Scientist: The surface this nanobody covers on a Bola-like protein from Debaryomycetaceae is made of helical residues, a strand and a little loop.

The target sequence is: MSNPSTIIKSSDAPGPIEESIVEKLVNNLNPSYLKIANDSSKHAHHAGIRGATNVTESHFRIEVISNEFEGKNMPTRHRLIYSLLDDELKNKGVHALQMKTKTETESKK

The starting nanobody is: QVQLQESGGGLVQAGGSLRLSCAASGSVTFILDAGWYRQAPGKQRELLASISLDDRTNYADSVKDRFTISRDNAKNTVYLQINSLKPEDTAVYYCNSVLLEDDYIIARYWGQGTQVTVSS

Structure prediction before any mutation:
């Protein structure tokens, strides 16, 4: 029986870094809902990305609903996600992740 | 509006010491990790020291017994104590950090660098 989950990617053909992020979040958080948007085009000419080799998959917005967040405050949830995506942030040129995290209970109230 | 700013560089005689600071300013909740790098003219940037979220530190072998990374989370500042300096340590020193901003944004920043020049 497959898990009932909703995964919404940035497009029909997302890049390899987005796919890696989605795979890691799905495998480690078992989310009921995951939405990811690629905001990189909004930031291509900003000082924070100047001289970077990755300008097409550098900025993401992510919404995740997962019961793995139960009992964790917001800093702890973001530390968990940081630990999962360390390679993308350190080595693959992801500059920024904007995160919304909820448990299933939080998402229904 | 978040920035990293290095300070504490300068000219120092061989055998001397400097304390470099890297202050995060803006809407910073806390530092997730940080590292100090250096780059001499014509050379690749090299990692010298890193400090993780749980305060584990790592050092390049070339500086292991002379350099110490630390941080002060209340001031959102990372330090590099650099002792027993040699002319070979002359370089621009950069900090790099992953920060939690506004309680929900994880972003990586580089500072602009601070020059360290060691005279013989």
């Amino acid at each position: 029986m497959s898990n009932p989950s909703t995964i919404i990617k940035s497009s029909d053909a997302p890049g390899p870094i987005e796919e890696s992020i989605v795979e890691k979040l799905v495998n480690n958080l078992n989310p009921s809902y995951l939405k990811i948007a690629n905001d990189s085009s909004k930031h291509a000419h900003h000082a924070g990305i100047r001289g970077a080799t990755n300008v097409t998959e550098s900025h993401f917005r992510i919404e995740v609903i997962s019961n793995e967040f139960e009992g964790k405050n917001m800093p702890t949830r973001h530390r968990l996600i940081y630990s999962l995506l360390d390679d993308e942030l350190k080595n693959k040129g992801v500059h920024a992740l904007q995160m919304k995290t909820k448990t299933e209970t939080e998402s229904k109230k | 509006q978040v920035q990293l700013q290095e300070s504490g560089g300068g000219l120092v005689q061989a055998g001397g010491s400097l304390r470099l600071s890297c202050a995060a300013s803006g809407s910073v909740t806390f530092i997730l990790d940080a590292g100090w790098y250096r780059q001499a003219p014509g050379k690749q940037r090299e990692l010298l020291a890193s400090i993780s979220l749980d305060d584990r530190t790592n050092y390049a072998d070339s500086v292991k017994d002379r350099f110490t990374i630390s941080r002060d989370n209340a001031k959102n500042t990372v330090y590099l104590q650099i002792n027993s300096l040699k002319p070979e340590d002359t370089a621009v020193y950069y900090c790099n950090s992953v920060l939690l901003e506004d309680d929900y944004i994880i972003a990586r920043y580089w500072g602009q660098g601070t020059q360290v020049t060691v005279s013989s």

Colleague: All structures and outcomes here come from computation, not from experiment. Numbering runs sequentially along each chain, without an antibody scheme.

Scientist: Is the L53M variant an improvement over the starting design?

Colleague: No, its predicted binding is on par. This CDR2 substitution swaps branched leucine for flexible methionine, but neither version is placed reliably on the target. The start remains the incumbent, our best design so far.

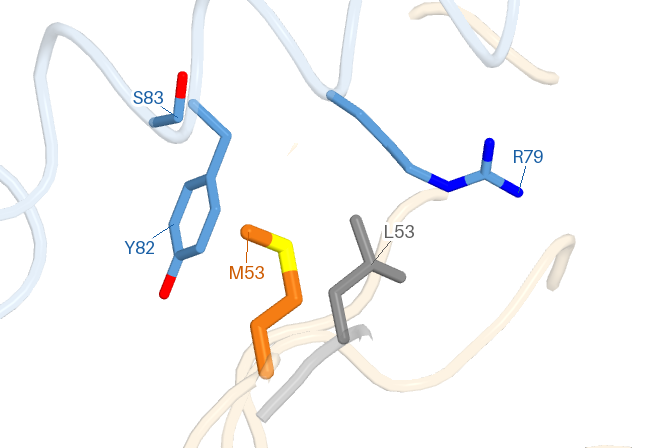
L53M near target Arg79, Tyr82 and Ser83, with the old side chain gray, the new one orange and target residues blue. In every panel, a dashed line is a polar contact in that particular model; only those that persist from model to model count as bonds in the text.

Scientist: How does D33N+A107K affect recognition of the target?

Colleague: Predicted recognition suffers. CDR1 loses a negative charge and CDR3 gains a positive one. With two changes and no dependable contacts, neither can be singled out.

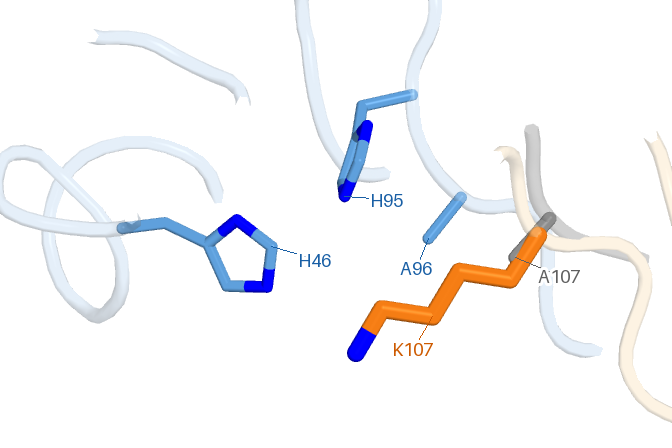
A107K with target His46, His95 and Ala96.

Scientist: Y104A: keep or toss?

Colleague: Either, as modelled binding is about the same. Removing this aromatic ring from CDR3 leaves the binder's placement uncertain, and the incumbent stays.

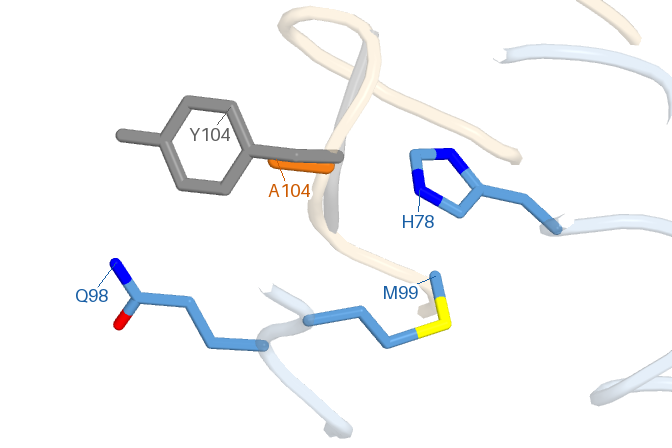
Y104A with target His78, Gln98 and Met99.

Scientist: Does R56K make it a weaker binder?

Colleague: No, predicted binding is essentially unchanged. Lysine preserves the positive charge in CDR2, and there is still no clear binding mode. Arg56 stays.

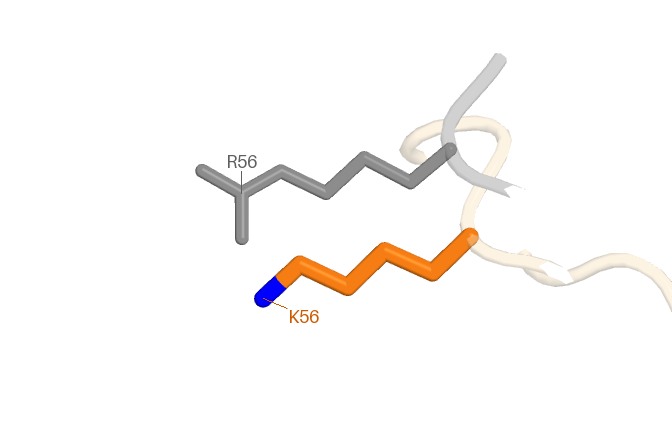
R56K, with no target residue near enough to draw.

Scientist: Tell me whether A107P affects binding.

Colleague: It seems to: predicted binding weakens. Proline restricts the CDR3 backbone and removes a hydrogen-bond donor, which might matter, but there are no trustworthy contacts to confirm that.

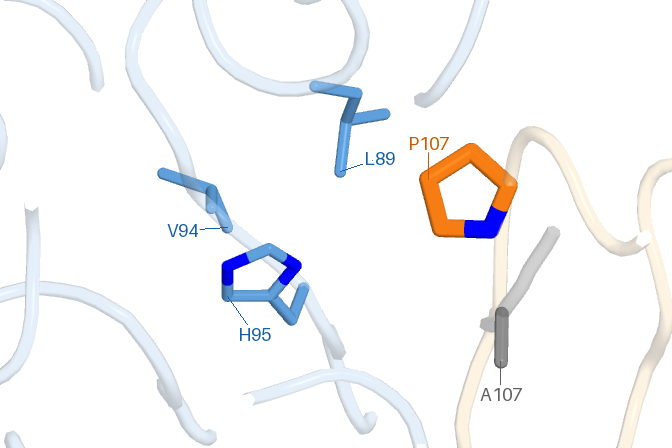
A107P with target Leu89, Val94 and His95, the old binder overlaid on the new pose.

Scientist: True or false: Y104A+I105E would impair recognition.

Colleague: False; recognition is predicted to improve, and this becomes the incumbent. The binder now settles into a definite position. Its Ala104 backbone hydrogen-bonds to target Gln98 and to the backbone of Met99, while its Glu105 rests against target Ala96 and Gln98. CDR3 appears to pair with the target's strand. Since Y104A alone makes little difference, I infer that Glu105 helps here, alone or together with the alanine.

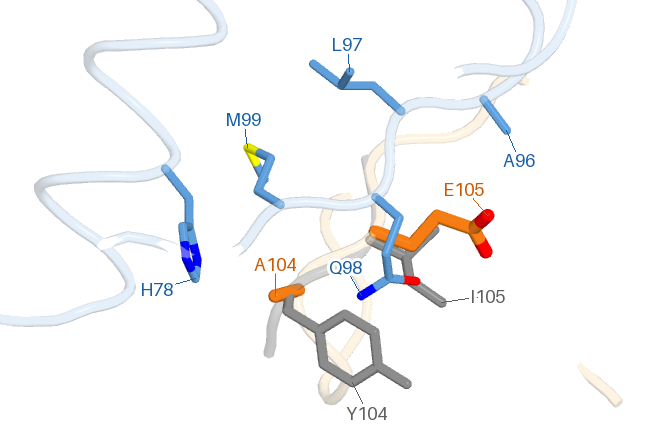
Y104A+I105E with target His78, Ala96, Leu97, Gln98 and Met99.

Scientist: On this background, is L53M an improvement?

Colleague: Yes, a predicted improvement, and it is carried forward. Leu53 touches only target Arg79, whereas Met53 also reaches Tyr82 and Ser83. Binder Leu32 gains contact with Arg79 too. The longer, flexible side chain probably fits along the helix, a benefit that may appear only once the binder has a settled position.

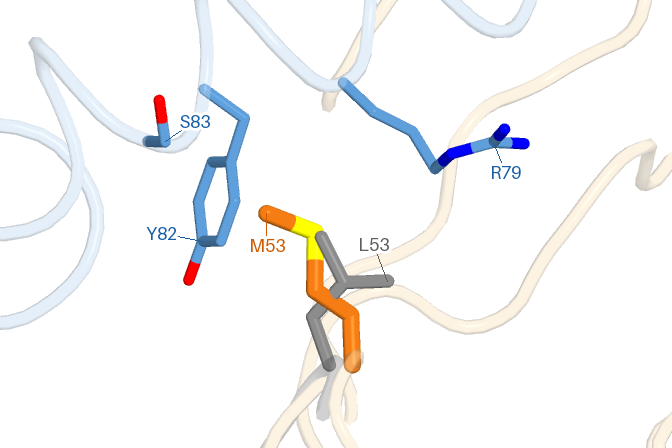
L53M with target Arg79, Tyr82 and Ser83.

Scientist: Help me understand what T29V does to recognition.

Colleague: Predicted recognition suffers badly. Thr29 in CDR1 has no persistent target contact in the incumbent, yet with valine the complex is no longer reliably defined. Valine puts a methyl where the hydroxyl was, so perhaps that hydroxyl supports the loop's shape. The contacts don't explain it.

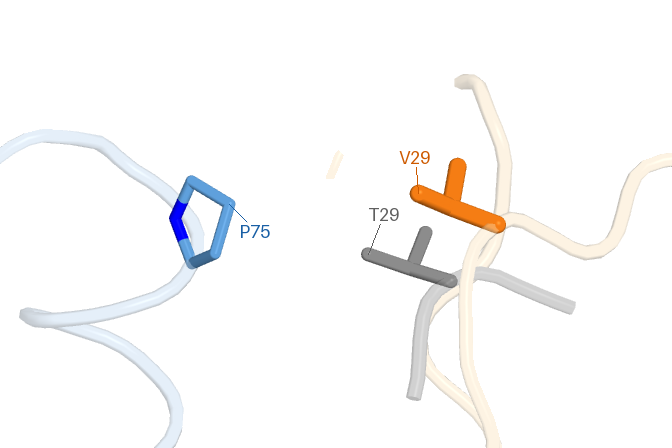
T29V with target Pro75.

Scientist: Keep or toss V98I?

Colleague: Keep; computed binding improves. Val98 in CDR3 lies against target Tyr82, and isoleucine, one carbon larger, reaches Lys90 as well. Binder Arg108 gains a hydrogen bond to the Lys90 backbone, though binder Leu32 leaves Arg79. The extra carbon plausibly fills space between the tyrosine ring and the lysine's hydrocarbon stem.

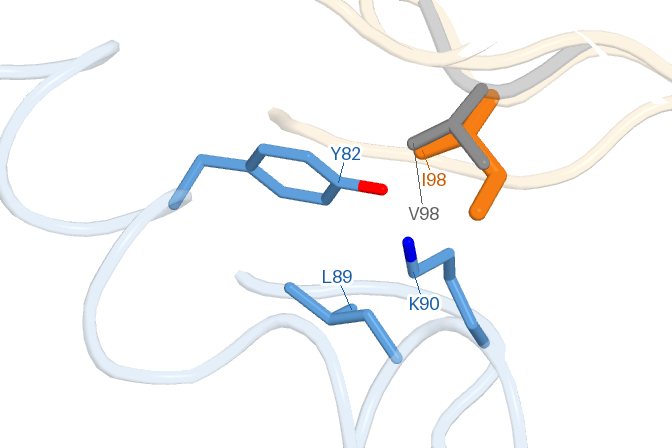
V98I with target Tyr82, Leu89 and Lys90.

Scientist: Does the reversion E105I weaken binding?

Colleague: No, predicted binding holds about level. Either side chain lies against target Gln98, although the backbones of binder Asp103 and Ala104 lose their hydrogen bonds to that residue. The glutamate's charge therefore seems dispensable by this stage, but the incumbent keeps Glu105.

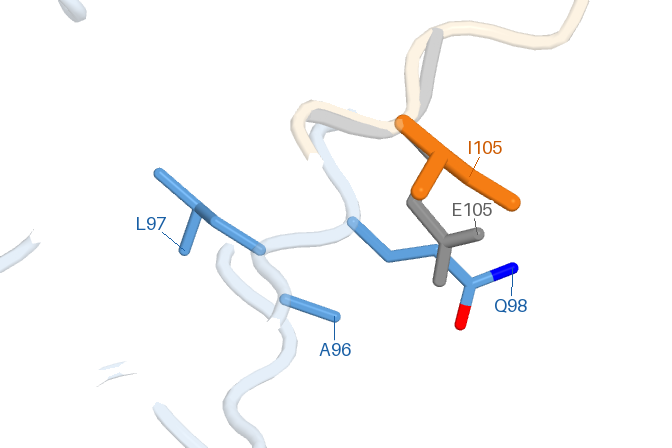
E105I with target Ala96, Leu97 and Gln98.

Scientist: Does A104F affect how the binder binds?

Colleague: It seems to: modelled binding weakens sharply. Phe104 meets target Met74, Pro75 and His78, but gives up alanine's backbone hydrogen bonds to Gln98 and Met99. Elsewhere, binder Thr29 loses a contact with Pro75 and Asp103 its bond to Gln98, while binder Leu32 and Ile98 pick up Arg79 and Leu89, respectively. Accommodating the ring probably pulls CDR3 off the strand, at a cost the new packing cannot repay.

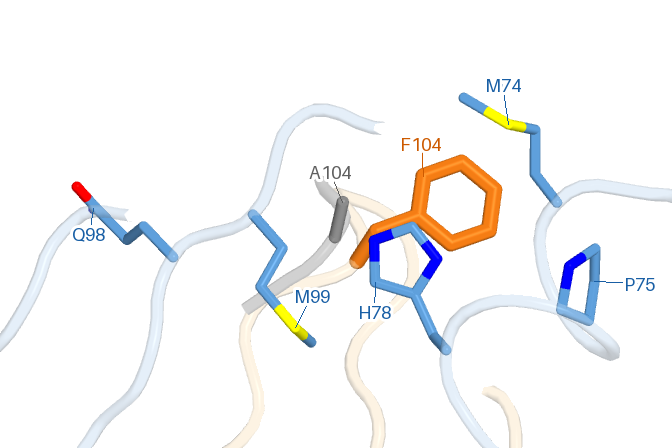
A104F with target Met74, Pro75, His78, Gln98 and Met99.

Scientist: True or false: E101L+D103W would impair recognition.

Colleague: False; predicted recognition improves, giving a new incumbent. The contacts don't show why. Neither Leu101 nor Trp103 touches the target consistently, nor did Glu101, and the backbone hydrogen bonds from binder positions 103 and 104 to target Gln98 disappear. Removing two negative charges might alter CDR3's shape or electrostatics, but this trial cannot separate the substitutions.

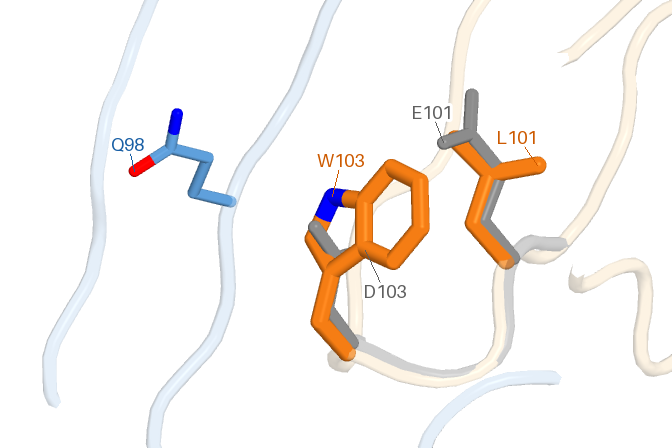
E101L+D103W with target Gln98.

Scientist: Is T29W+E105I an improvement over that incumbent?

Colleague: No, it is predicted to be a large step backward. Trp29 touches target Pro75 as threonine does, Ile105 keeps the contact with Gln98, and binder Phe30 gains one with Pro75, so lost contacts are no explanation. E105I was tolerated on an earlier background, which points tentatively to the tryptophan. Like valine, it lacks threonine's hydroxyl.

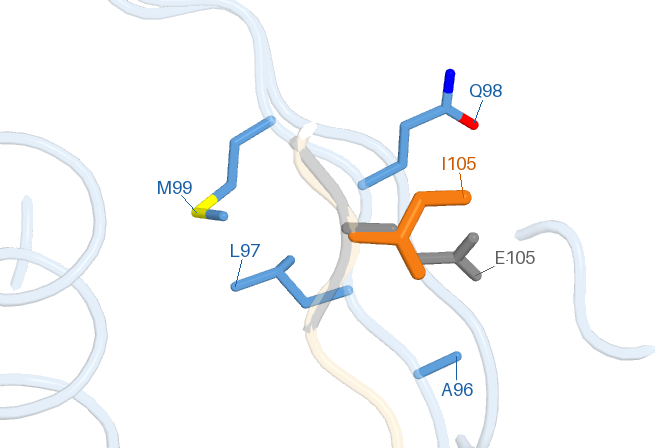
E105I with target Ala96, Leu97, Gln98 and Met99.

Scientist: I wonder what L32E+E105Y does to recognition.

Colleague: It suffers greatly in the prediction. In the incumbent, Leu32 of CDR1 sits against target Tyr82 and Glu105 against Gln98, but the variant has no dependable placement. Putting a charge into the hydrophobic packing around Tyr82 is a likely cost, though the bulky tyrosine at 105 may contribute.

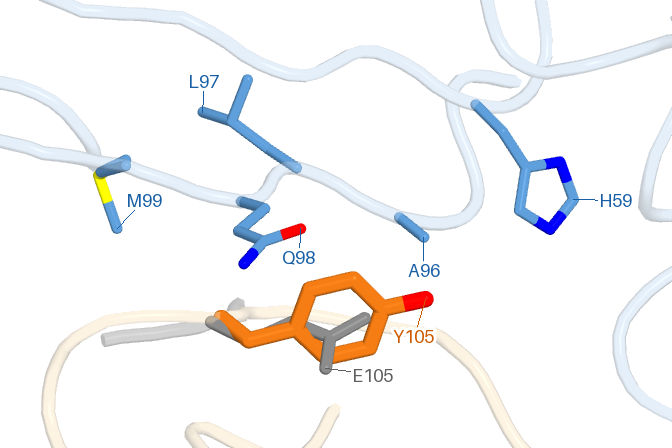
E105Y with target His59, Ala96, Leu97, Gln98 and Met99.

Scientist: L32V+I98K: keep or toss, binding-wise?

Colleague: Toss; expected binding is far worse. Binder Leu32 and Ile98 both contact target Tyr82, with Ile98 also touching Lys90, and after the change the binding mode is uncertain. Valine shortens one hydrophobic contact, while lysine would bring a positive charge near Lys90. Either could be responsible.

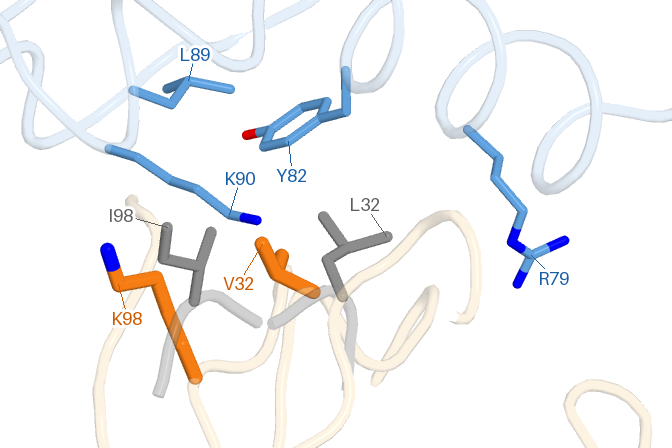
L32V+I98K with target Arg79, Tyr82, Leu89 and Lys90.

Scientist: Does L100S+A104V make a weaker binder?

Colleague: Yes, it is predicted to be much weaker. In CDR3, Leu100's packing against target His78 gives way to a hydrogen bond from Ser100, while Val104 retains the backbone bond with Met99. Binder Trp103 now touches Met74 and Pro75, and Phe30 replaces Thr29 against Pro75. The hydrogen bond may be poor compensation for leucine's surface, or branched valine may shift the loop.

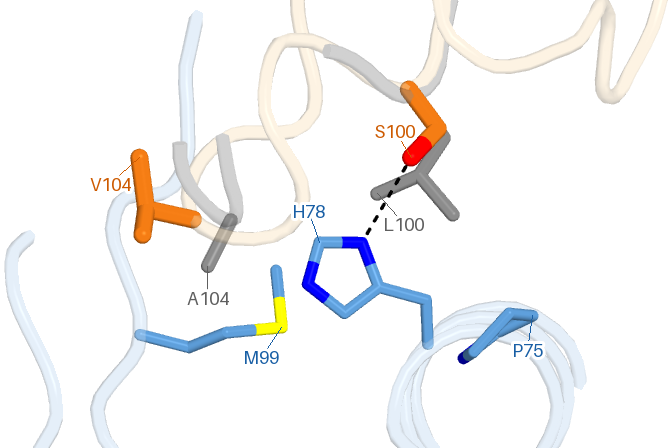
L100S+A104V with target Pro75, His78 and Met99.

Scientist: Which design comes out best overall?

Colleague: The one carrying L53M+V98I+E101L+D103W+Y104A+I105E. Its predicted binding is far better than the start's, and its interface is modelled with confidence.

Its sequence is: QVQLQESGGGLVQAGGSLRLSCAASGSVTFILDAGWYRQAPGKQRELLASISMDDRTNYADSVKDRFTISRDNAKNTVYLQINSLKPEDTAVYYCNSILLLDWAEIARYWGQGTQVTVSS

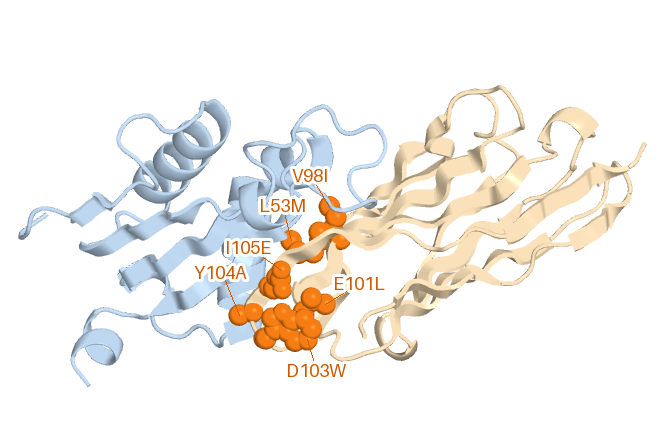
The final complex, with the target pale blue, the binder pale orange and side chains that differ from the start as orange spheres.

Scientist: What does this target want from a binder?

Colleague: The predictions favor backbone pairing along the target's strand and adjoining loop: binder Ala104 with Met99, Ile106 with Leu97, and Arg108 with His95. Arg108 also hydrogen-bonds to the backbones of target Leu89 and Lys90. Small alanines suit binder positions 104 and 107, while 105 accepts glutamate or isoleucine once the interface is established.

On the helical face, they favor hydrophobic side chains around target Tyr82, supplied by binder Leu32, Met53, Ile98 and Ile106. Binder Asp33 adds a hydrogen bond to Tyr82 and a salt bridge to Lys90. Binder Thr29, Phe30 and Leu100 cover target Pro75, Arg79 and His78, respectively. The binder's Leu101 and Trp103 are favored as a pair, for reasons that remain unclear.

The predictions argue against replacing Thr29, or placing phenylalanine at 104 or proline at 107. Less certainly, because the evidence comes from paired substitutions, they disfavor charges at 32 or 98, a small polar residue at 100, and the loss of Asp33's charge.